Variants of a minibinder against a Clostridium DUF4004 family protein

The target is a DUF4004 family protein from Clostridium, or possibly one domain of it: MDEELISKKELLRVMGISYGQLYRWKRKNIIPEEWFIKKSSFTGQETFFPKKLIIERIAKIMDMKDDLSLDDLAEKFSSNPTSVQLTREEILSNKLINEEILSIYEDTAGAVQNYNFENLLFMLVMEEALVSGNVSLDETAGILKNLKDNYSKFTGKNAELIFIRKLGVGISILLQLDGEIYLEDKAKLVLNLNISKIVEQLKLKLIELDK

The starting design is a 67-residue minibinder: DNEERRKLLRLLEKYAYNHLRRYPTPEVRRLYERFRRLYERIMRQPEIPDREHQRLIRIFRALKRAR

Co-folded model of the target and the binder:
Amino acid sequence: MDEELISKKELLRVMGISYGQLYRWKRKNIIPEEWFIKKSSFTGQETFFPKKLIIERIAKIMDMKDDLSLDDLAEKFSSNPTSVQLTREEILSNKLINEEILSIYEDTAGAVQNYNFENLLFMLVMEEALVSGNVSLDETAGILKNLKDNYSKFTGKNAELIFIRKLGVGISILLQLDGEIYLEDKAKLVLNLNISKIVEQLKLKLIELDK
Amino acid sequence: DNEERRKLLRLLEKYAYNHLRRYPTPEVRRLYERFRRLYERIMRQPEIPDREHQRLIRIFRALKRAR
């Protein structure tokens, strides 16, 4: 997917929205502050946005704003919505998570009556890892423990999960990656997941449910 | 910018259809038909004029308020 950008001036024109609407959504955390990308030019500072993400977000706001207050919208788009509580039956009936993946998660982490946003996120991360075909169930359990222990340190930040294997020994790493990594001899990058992207996908799925 | 407009309009058409499915009243159906007809005409054009683009957005907003 391209890292194409759209200028603020063009975005307002395309979406048919005002400057005031855009910045109210920023202030209410309905649009993430990190999507406001400042760039210097000969004519001064201009603001740009990730084109695909911002257009989809604003279109979804336009779809929902007549049905919800701004505070309700902010909760729906928060980085860790505290109102999310779903039973196993609700997860499955709404097709949020594959039943086989949910069962594996429960066998690894234990079943609970109500699953919160973070639980759902870890299920999706586990799904991505297993579908890759490069990570074993035992290795996935280690990844899940790392997430449980450390993911809260990355709430609201760009987080990546990296899995490295050398001579049969695997290591999972959570970090804010801004650059490239290089490995020593005989070490292999096995998995590299953008958790922030998975977070955004999950938020969109959950928003589709609350009608 | 022309591709951005098409991307937005495709999303709005999807949401407009979902609204019709949820509230299949005569008023919503009439507004959806008006939206759809303009949508099809605009999407065939090589360039989407500002005026027609904004008109389609306004019809969408009216549709979303109807029940």

The site is mostly helical. Target Val14, Met15, Ile55, Ala59 and Met62 supply a nonpolar surface, accompanied by the charged side chains of Glu10, Arg13, Lys51, Lys52, Glu56, Lys60, Asp63 and Asp67. The binder meets it with helices 1 and 3 and both chain ends. All structures and binding effects here are computed, and would need confirming by experiment.

Each trial edits the parent, meaning the best design so far, and is compared with it. Edited residues always belong to the binder.

1. Tyr15 to Trp is predicted to bind far more loosely than the parent. In helix 1, the tyrosine lies against target Ala59, Lys60 and Asp63. With tryptophan, the binder cannot be placed reliably on the target. The larger ring may not fit, though there are no new contacts to check this against. Tyr15 stays.

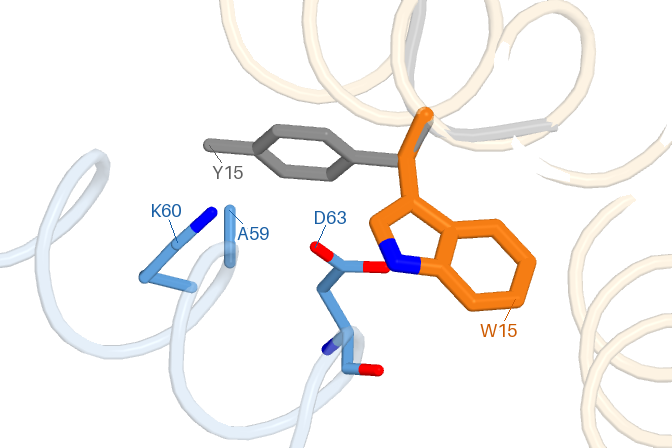
Tyr15 to Trp laid onto the parent's pose, with the old side chain gray, the new one orange, and target Ala59, Lys60 and Asp63 blue. The close-ups each come from a single predicted structure, whose polar contacts are dashed; the text follows the consensus of the predictions, so the two can differ.

2. The Lys64 to Arg variant is expected to be much less able to bind. This helix 3 lysine rests against target Asp63, forming a salt bridge with its side chain and a hydrogen bond to its backbone. The variant has no dependable pose. Since arginine keeps the charge, the shape of the charged group may matter. The edit is dropped.

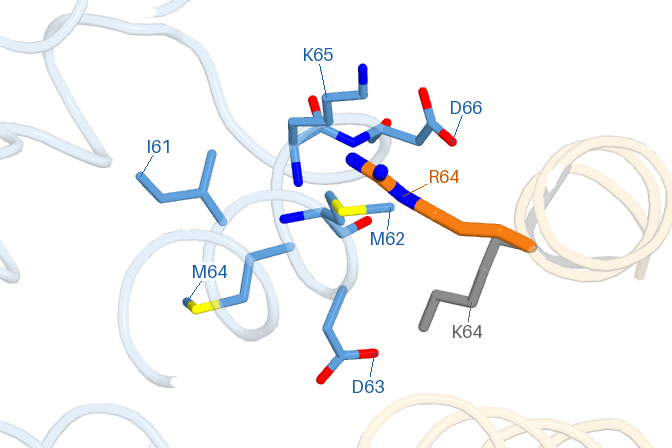
Lys64 to Arg laid onto the parent's pose, beside target residues Ile61 through Asp66.

3. With Arg22 to Met, the result is a far looser binder in the prediction. The helix 1 arginine touches the target's last residue, Lys211, and hydrogen-bonds to its backbone. A methionine side chain cannot donate that bond, a possible explanation, although the variant's placement is too uncertain to tell. Arg22 stays.

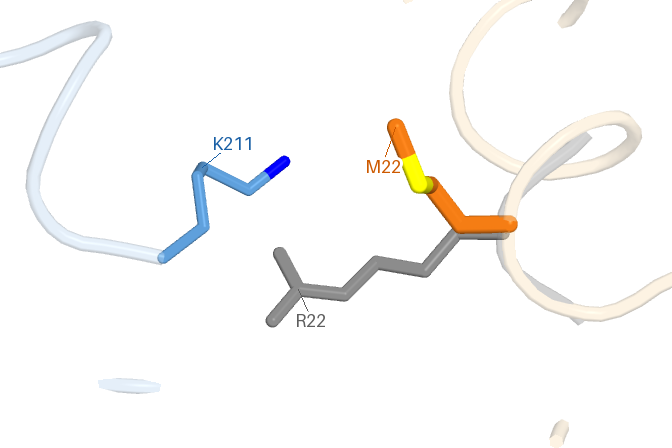
Arg22 to Met laid onto the parent's pose, near target Lys211.

4. Lys7 to Gln is predicted to bind far more tightly than the parent. The helix 1 lysine forms a salt bridge with target Glu56. Glutamine instead hydrogen-bonds to the backbone of target Lys52 and lies against Lys52 and Ile55. Elsewhere, a close approach of like charges between binder Arg61 and target Lys65 disappears. A snug neutral amide seems to be worth more here than the ion pair. This variant becomes the parent.

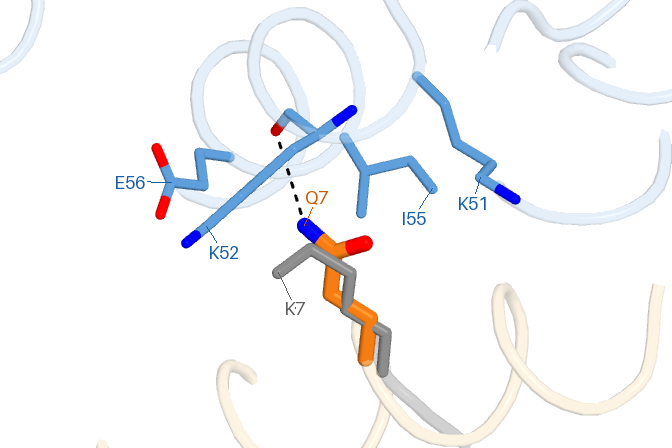
Lys7 to Gln, with target Lys51, Lys52, Ile55 and Glu56.

5. The variant combining Tyr15 to Asn and Arg61 to Asn is expected to be much less able to bind. In the parent, the tyrosine covers target Ala59, Lys60 and Asp63, while the helix 3 arginine hydrogen-bonds to the backbone of target Gly16. Asparagine may be too small for either job, but no reliable pose emerges and the effects cannot be separated. Neither edit is kept.

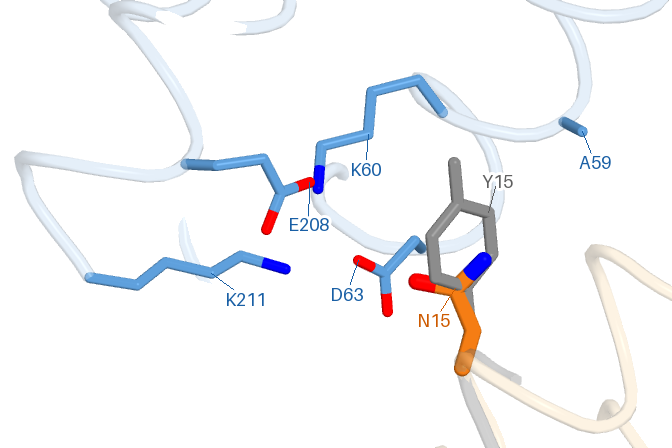
Tyr15 to Asn laid onto the parent's pose, near target Ala59, Lys60, Asp63, Glu208 and Lys211.

6. With Glu4 to Ala and Arg5 to Lys, both in helix 1, the result is modelled as a tighter binder. The glutamate touches target Ile6, Val14, Lys51 and Ile55 and forms a salt bridge with Lys51; alanine touches only Val14. The arginine just grazes target Arg13 and Val14, whereas lysine settles against Val14, despite Arg13's like charge nearby. Binder Asp1 now pairs with target Lys51, and binder Leu11 reaches target Ile55. A small residue at position 4 may let its neighbors seat better, but neither edit can be credited alone. Both are carried forward.

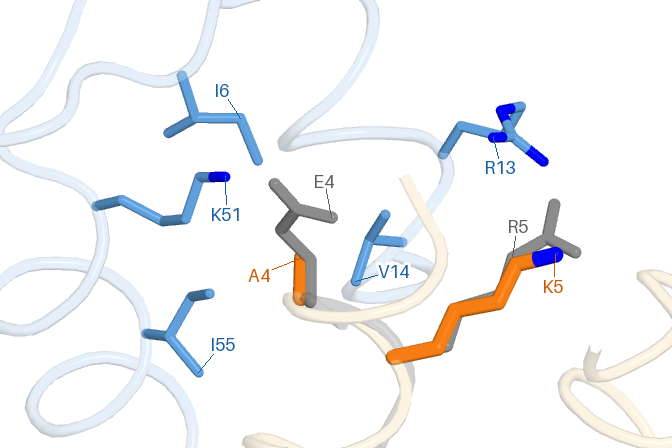
Glu4 to Ala and Arg5 to Lys, with target Ile6, Arg13, Val14, Lys51 and Ile55.

7. Arg22 to Trp together with Lys64 to Arg is predicted to bind far more loosely. Arg22 only brushes target Lys211 in this parent, and tryptophan finds no lasting contact. Arg64 still touches target Asp63 but lacks lysine's salt bridge and hydrogen bond, and the binder shifts on the target. Trial 2 suggests that Arg64 could account for the loss, though Trp22 may contribute. Both are dropped.

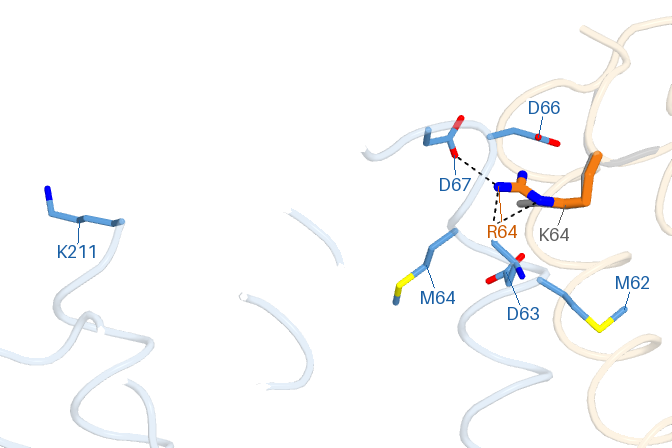
Lys64 to Arg, with target residues including Met62, Asp63, Asp66 and Asp67.

8. The Leu63 to Ala variant is expected to bind about as well as the parent. Neither side chain at this helix 3 position makes sustained contact with the target, which probably explains why trimming it matters little. The parent is retained.

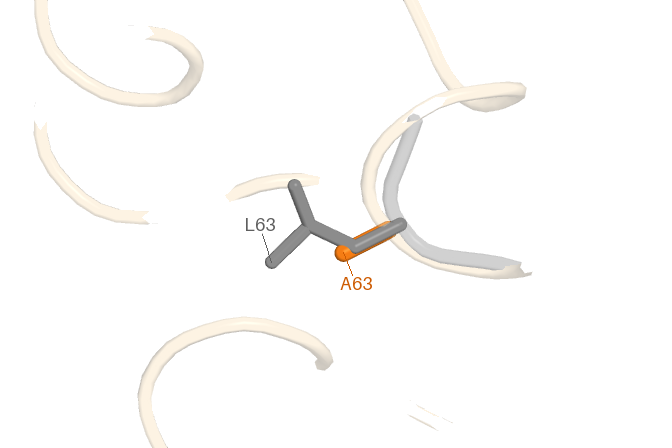
Leu63 to Ala, with no target residue close enough to be drawn.

9. With Lys64 to Leu, the result is computed to be a far looser binder. Leucine still lies against target Asp63, but its hydrocarbon side chain can make neither the salt bridge nor the hydrogen bond. Binder Phe60 also loses contact with target Met62. Taken with the arginine variants, this suggests that touching Asp63 is insufficient without those polar bonds. Lys64 stays.

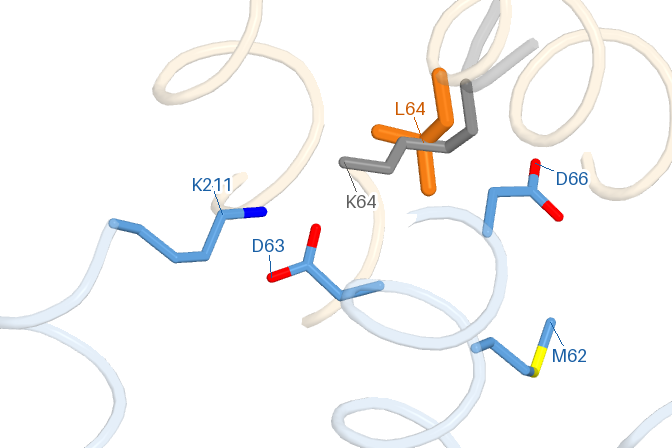
Lys64 to Leu, with target Met62, Asp63, Asp66 and Lys211.

10. Ala4 to Gln is predicted to bind far more loosely than the parent. Glutamine reaches beyond target Val14 to Ile6, Lys51 and Ile55. However, binder Asp1 loses its backbone hydrogen bond to target Glu10 and its salt bridge with target Lys51, and now sits near Glu10's negative charge. Binder Lys5 also leaves target Val14. The longer side chain appears to gain contacts at its neighbors' expense. Ala4 stays.

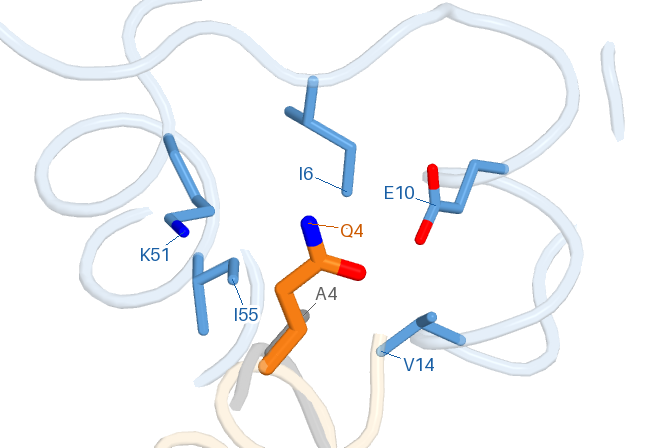
Ala4 to Gln, with target Ile6, Glu10, Val14, Lys51 and Ile55.

11. The Arg67 to Lys variant is expected to be about as able to bind as the parent. At the binder's last position, either positive side chain forms a salt bridge with target Asp67, so the chemistry changes little. Arg67 is retained.

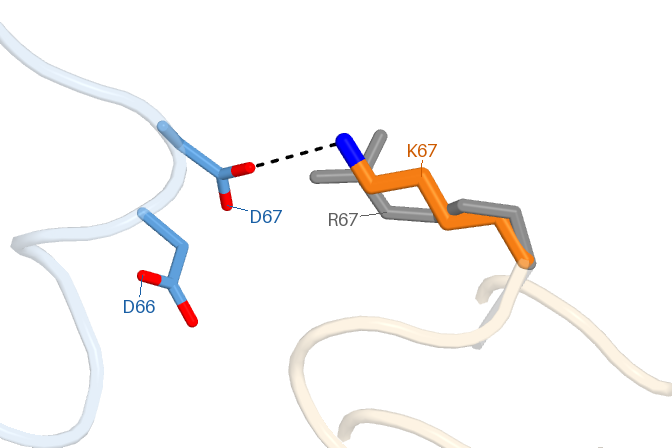
Arg67 to Lys, with target Asp66 and Asp67.

12. With Ala4 to Met and Arg67 to His, the result is modelled as a far looser binder. Methionine adds target Ile6, Glu10, Lys51 and Ile55 to alanine's Val14 contact. Meanwhile binder Lys5 and Leu8 come away from target Val14, binder Leu11 leaves target Ile55, and binder Asp1 nears the like charge of target Glu10. Histidine loses the salt bridge with target Asp67. The disturbance in helix 1 resembles trial 10, but this trial alone cannot divide the blame. Neither edit is kept.

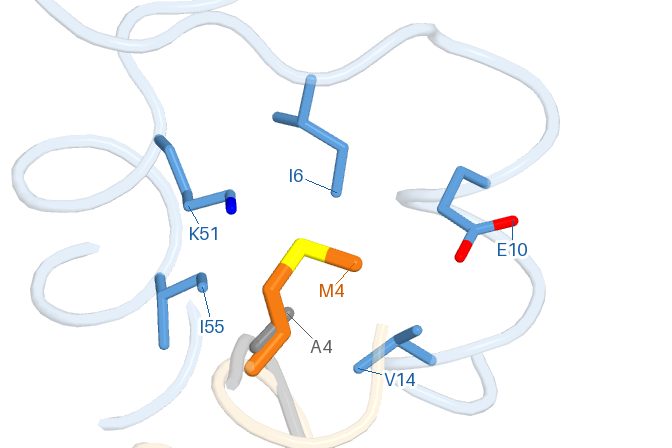
Ala4 to Met, with target Ile6, Glu10, Val14, Lys51 and Ile55.

13. Arg67 to His alone is predicted to be roughly indistinguishable from the parent. The salt bridge with target Asp67 goes, nothing steady replaces it, and binder Asp1 comes near the like charge of the target's Glu4. That bridge therefore seems dispensable, which points to Met4 as the main problem in trial 12. The parent is unchanged.

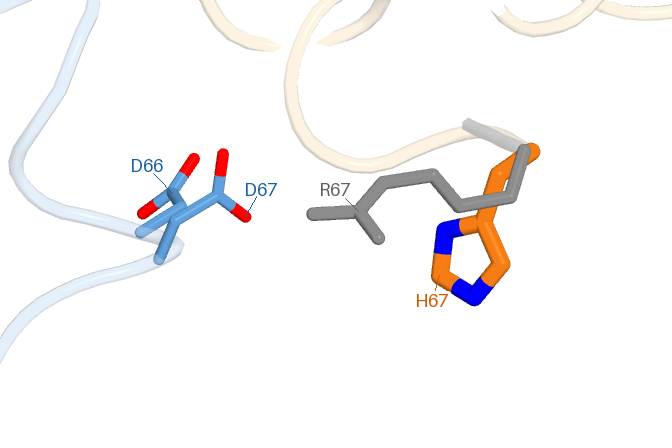
Arg67 to His, with target Asp66 and Asp67.

14. The variant combining Ala4 to Tyr and Gln7 to Tyr is expected to be much less able to bind. Tyr4 spreads from target Val14 across Ile6, Glu10, Lys51 and Ile55 and hydrogen-bonds to the backbone of target Leu5. Tyr7 keeps touching target Lys52 and Ile55 but trades the Lys52 backbone bond for a hydrogen bond to Glu56. Binder Leu8 gains target Ile55, yet binder Asp1 loses its packing against target Glu10 and its bridge to Lys51, and binder Lys5 leaves target Val14. Bulk at position 4 is again a plausible cause, though Tyr7 may share responsibility. Both edits are dropped.

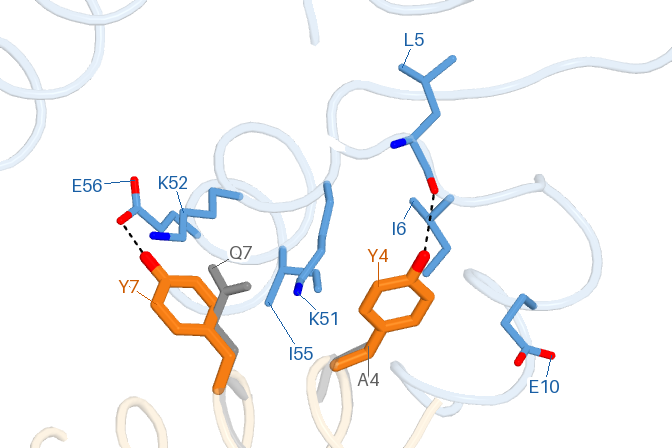
Ala4 to Tyr and Gln7 to Tyr, with target Leu5, Ile6, Glu10, Lys51, Lys52, Ile55 and Glu56.

15. With Glu13 to Leu and Asp50 to Glu, predicted binding is about as tight as the parent's. Position 13 in helix 1 has no persistent target contact either way. In helix 3, Glu50 preserves aspartate's salt bridge with target Arg13 and also leans against that residue, with no evident benefit. Neither edit is carried forward.

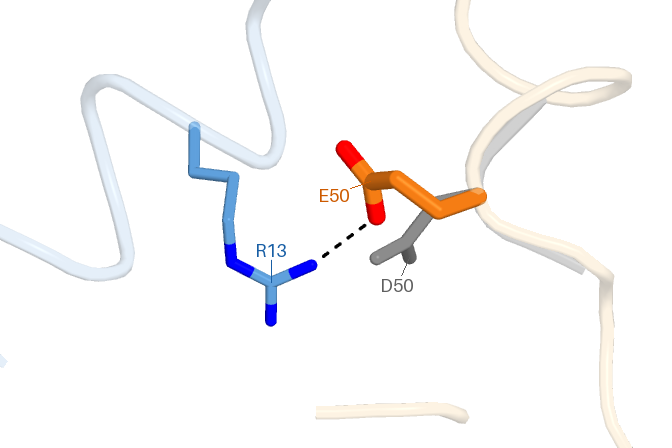
Asp50 to Glu, with target Arg13.

The best design overall comes from trial 6 and carries Glu4 to Ala, Arg5 to Lys and Lys7 to Gln. It is predicted to bind far better than the start, with a confidently modelled interface.

Its sequence is: DNEAKRQLLRLLEKYAYNHLRRYPTPEVRRLYERFRRLYERIMRQPEIPDREHQRLIRIFRALKRAR

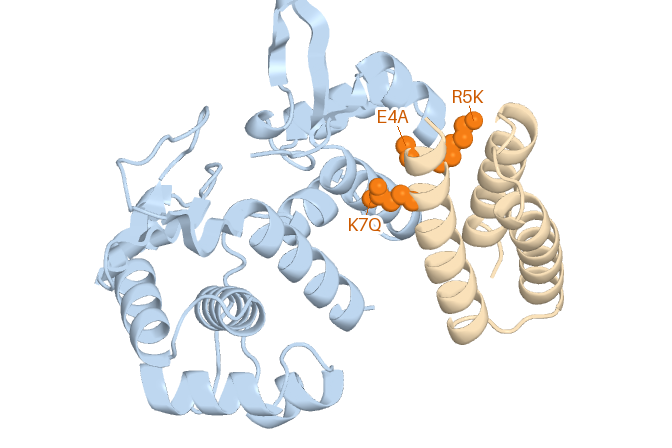
The final complex, with the target pale blue, the binder pale orange, and the edited Ala4, Lys5 and Gln7 side chains as orange spheres.

Against this target, the predictions favor a nonpolar center held by well-fitted polar contacts. Binder Leu8, Leu11 and Phe60 cover the target's nonpolar surface, although no trial edits them. In helix 1, the preferred residues are a small alanine at position 4, introduced alongside Lys5, a glutamine at 7 that reaches the target's Lys52 backbone, and a tyrosine at 15. Arg22 is also worth keeping, though its faint contact in later parents does not explain why. In helix 3, position 64 favors lysine, bonded to target Asp63.

The predictions disfavor arginine or leucine at binder position 64, tryptophan at 15, and larger side chains at 4, which touch more of the target but seem to unsettle Asp1 and Lys5. Binder positions 13, 50, 63 and 67 tolerate the substitutions tried.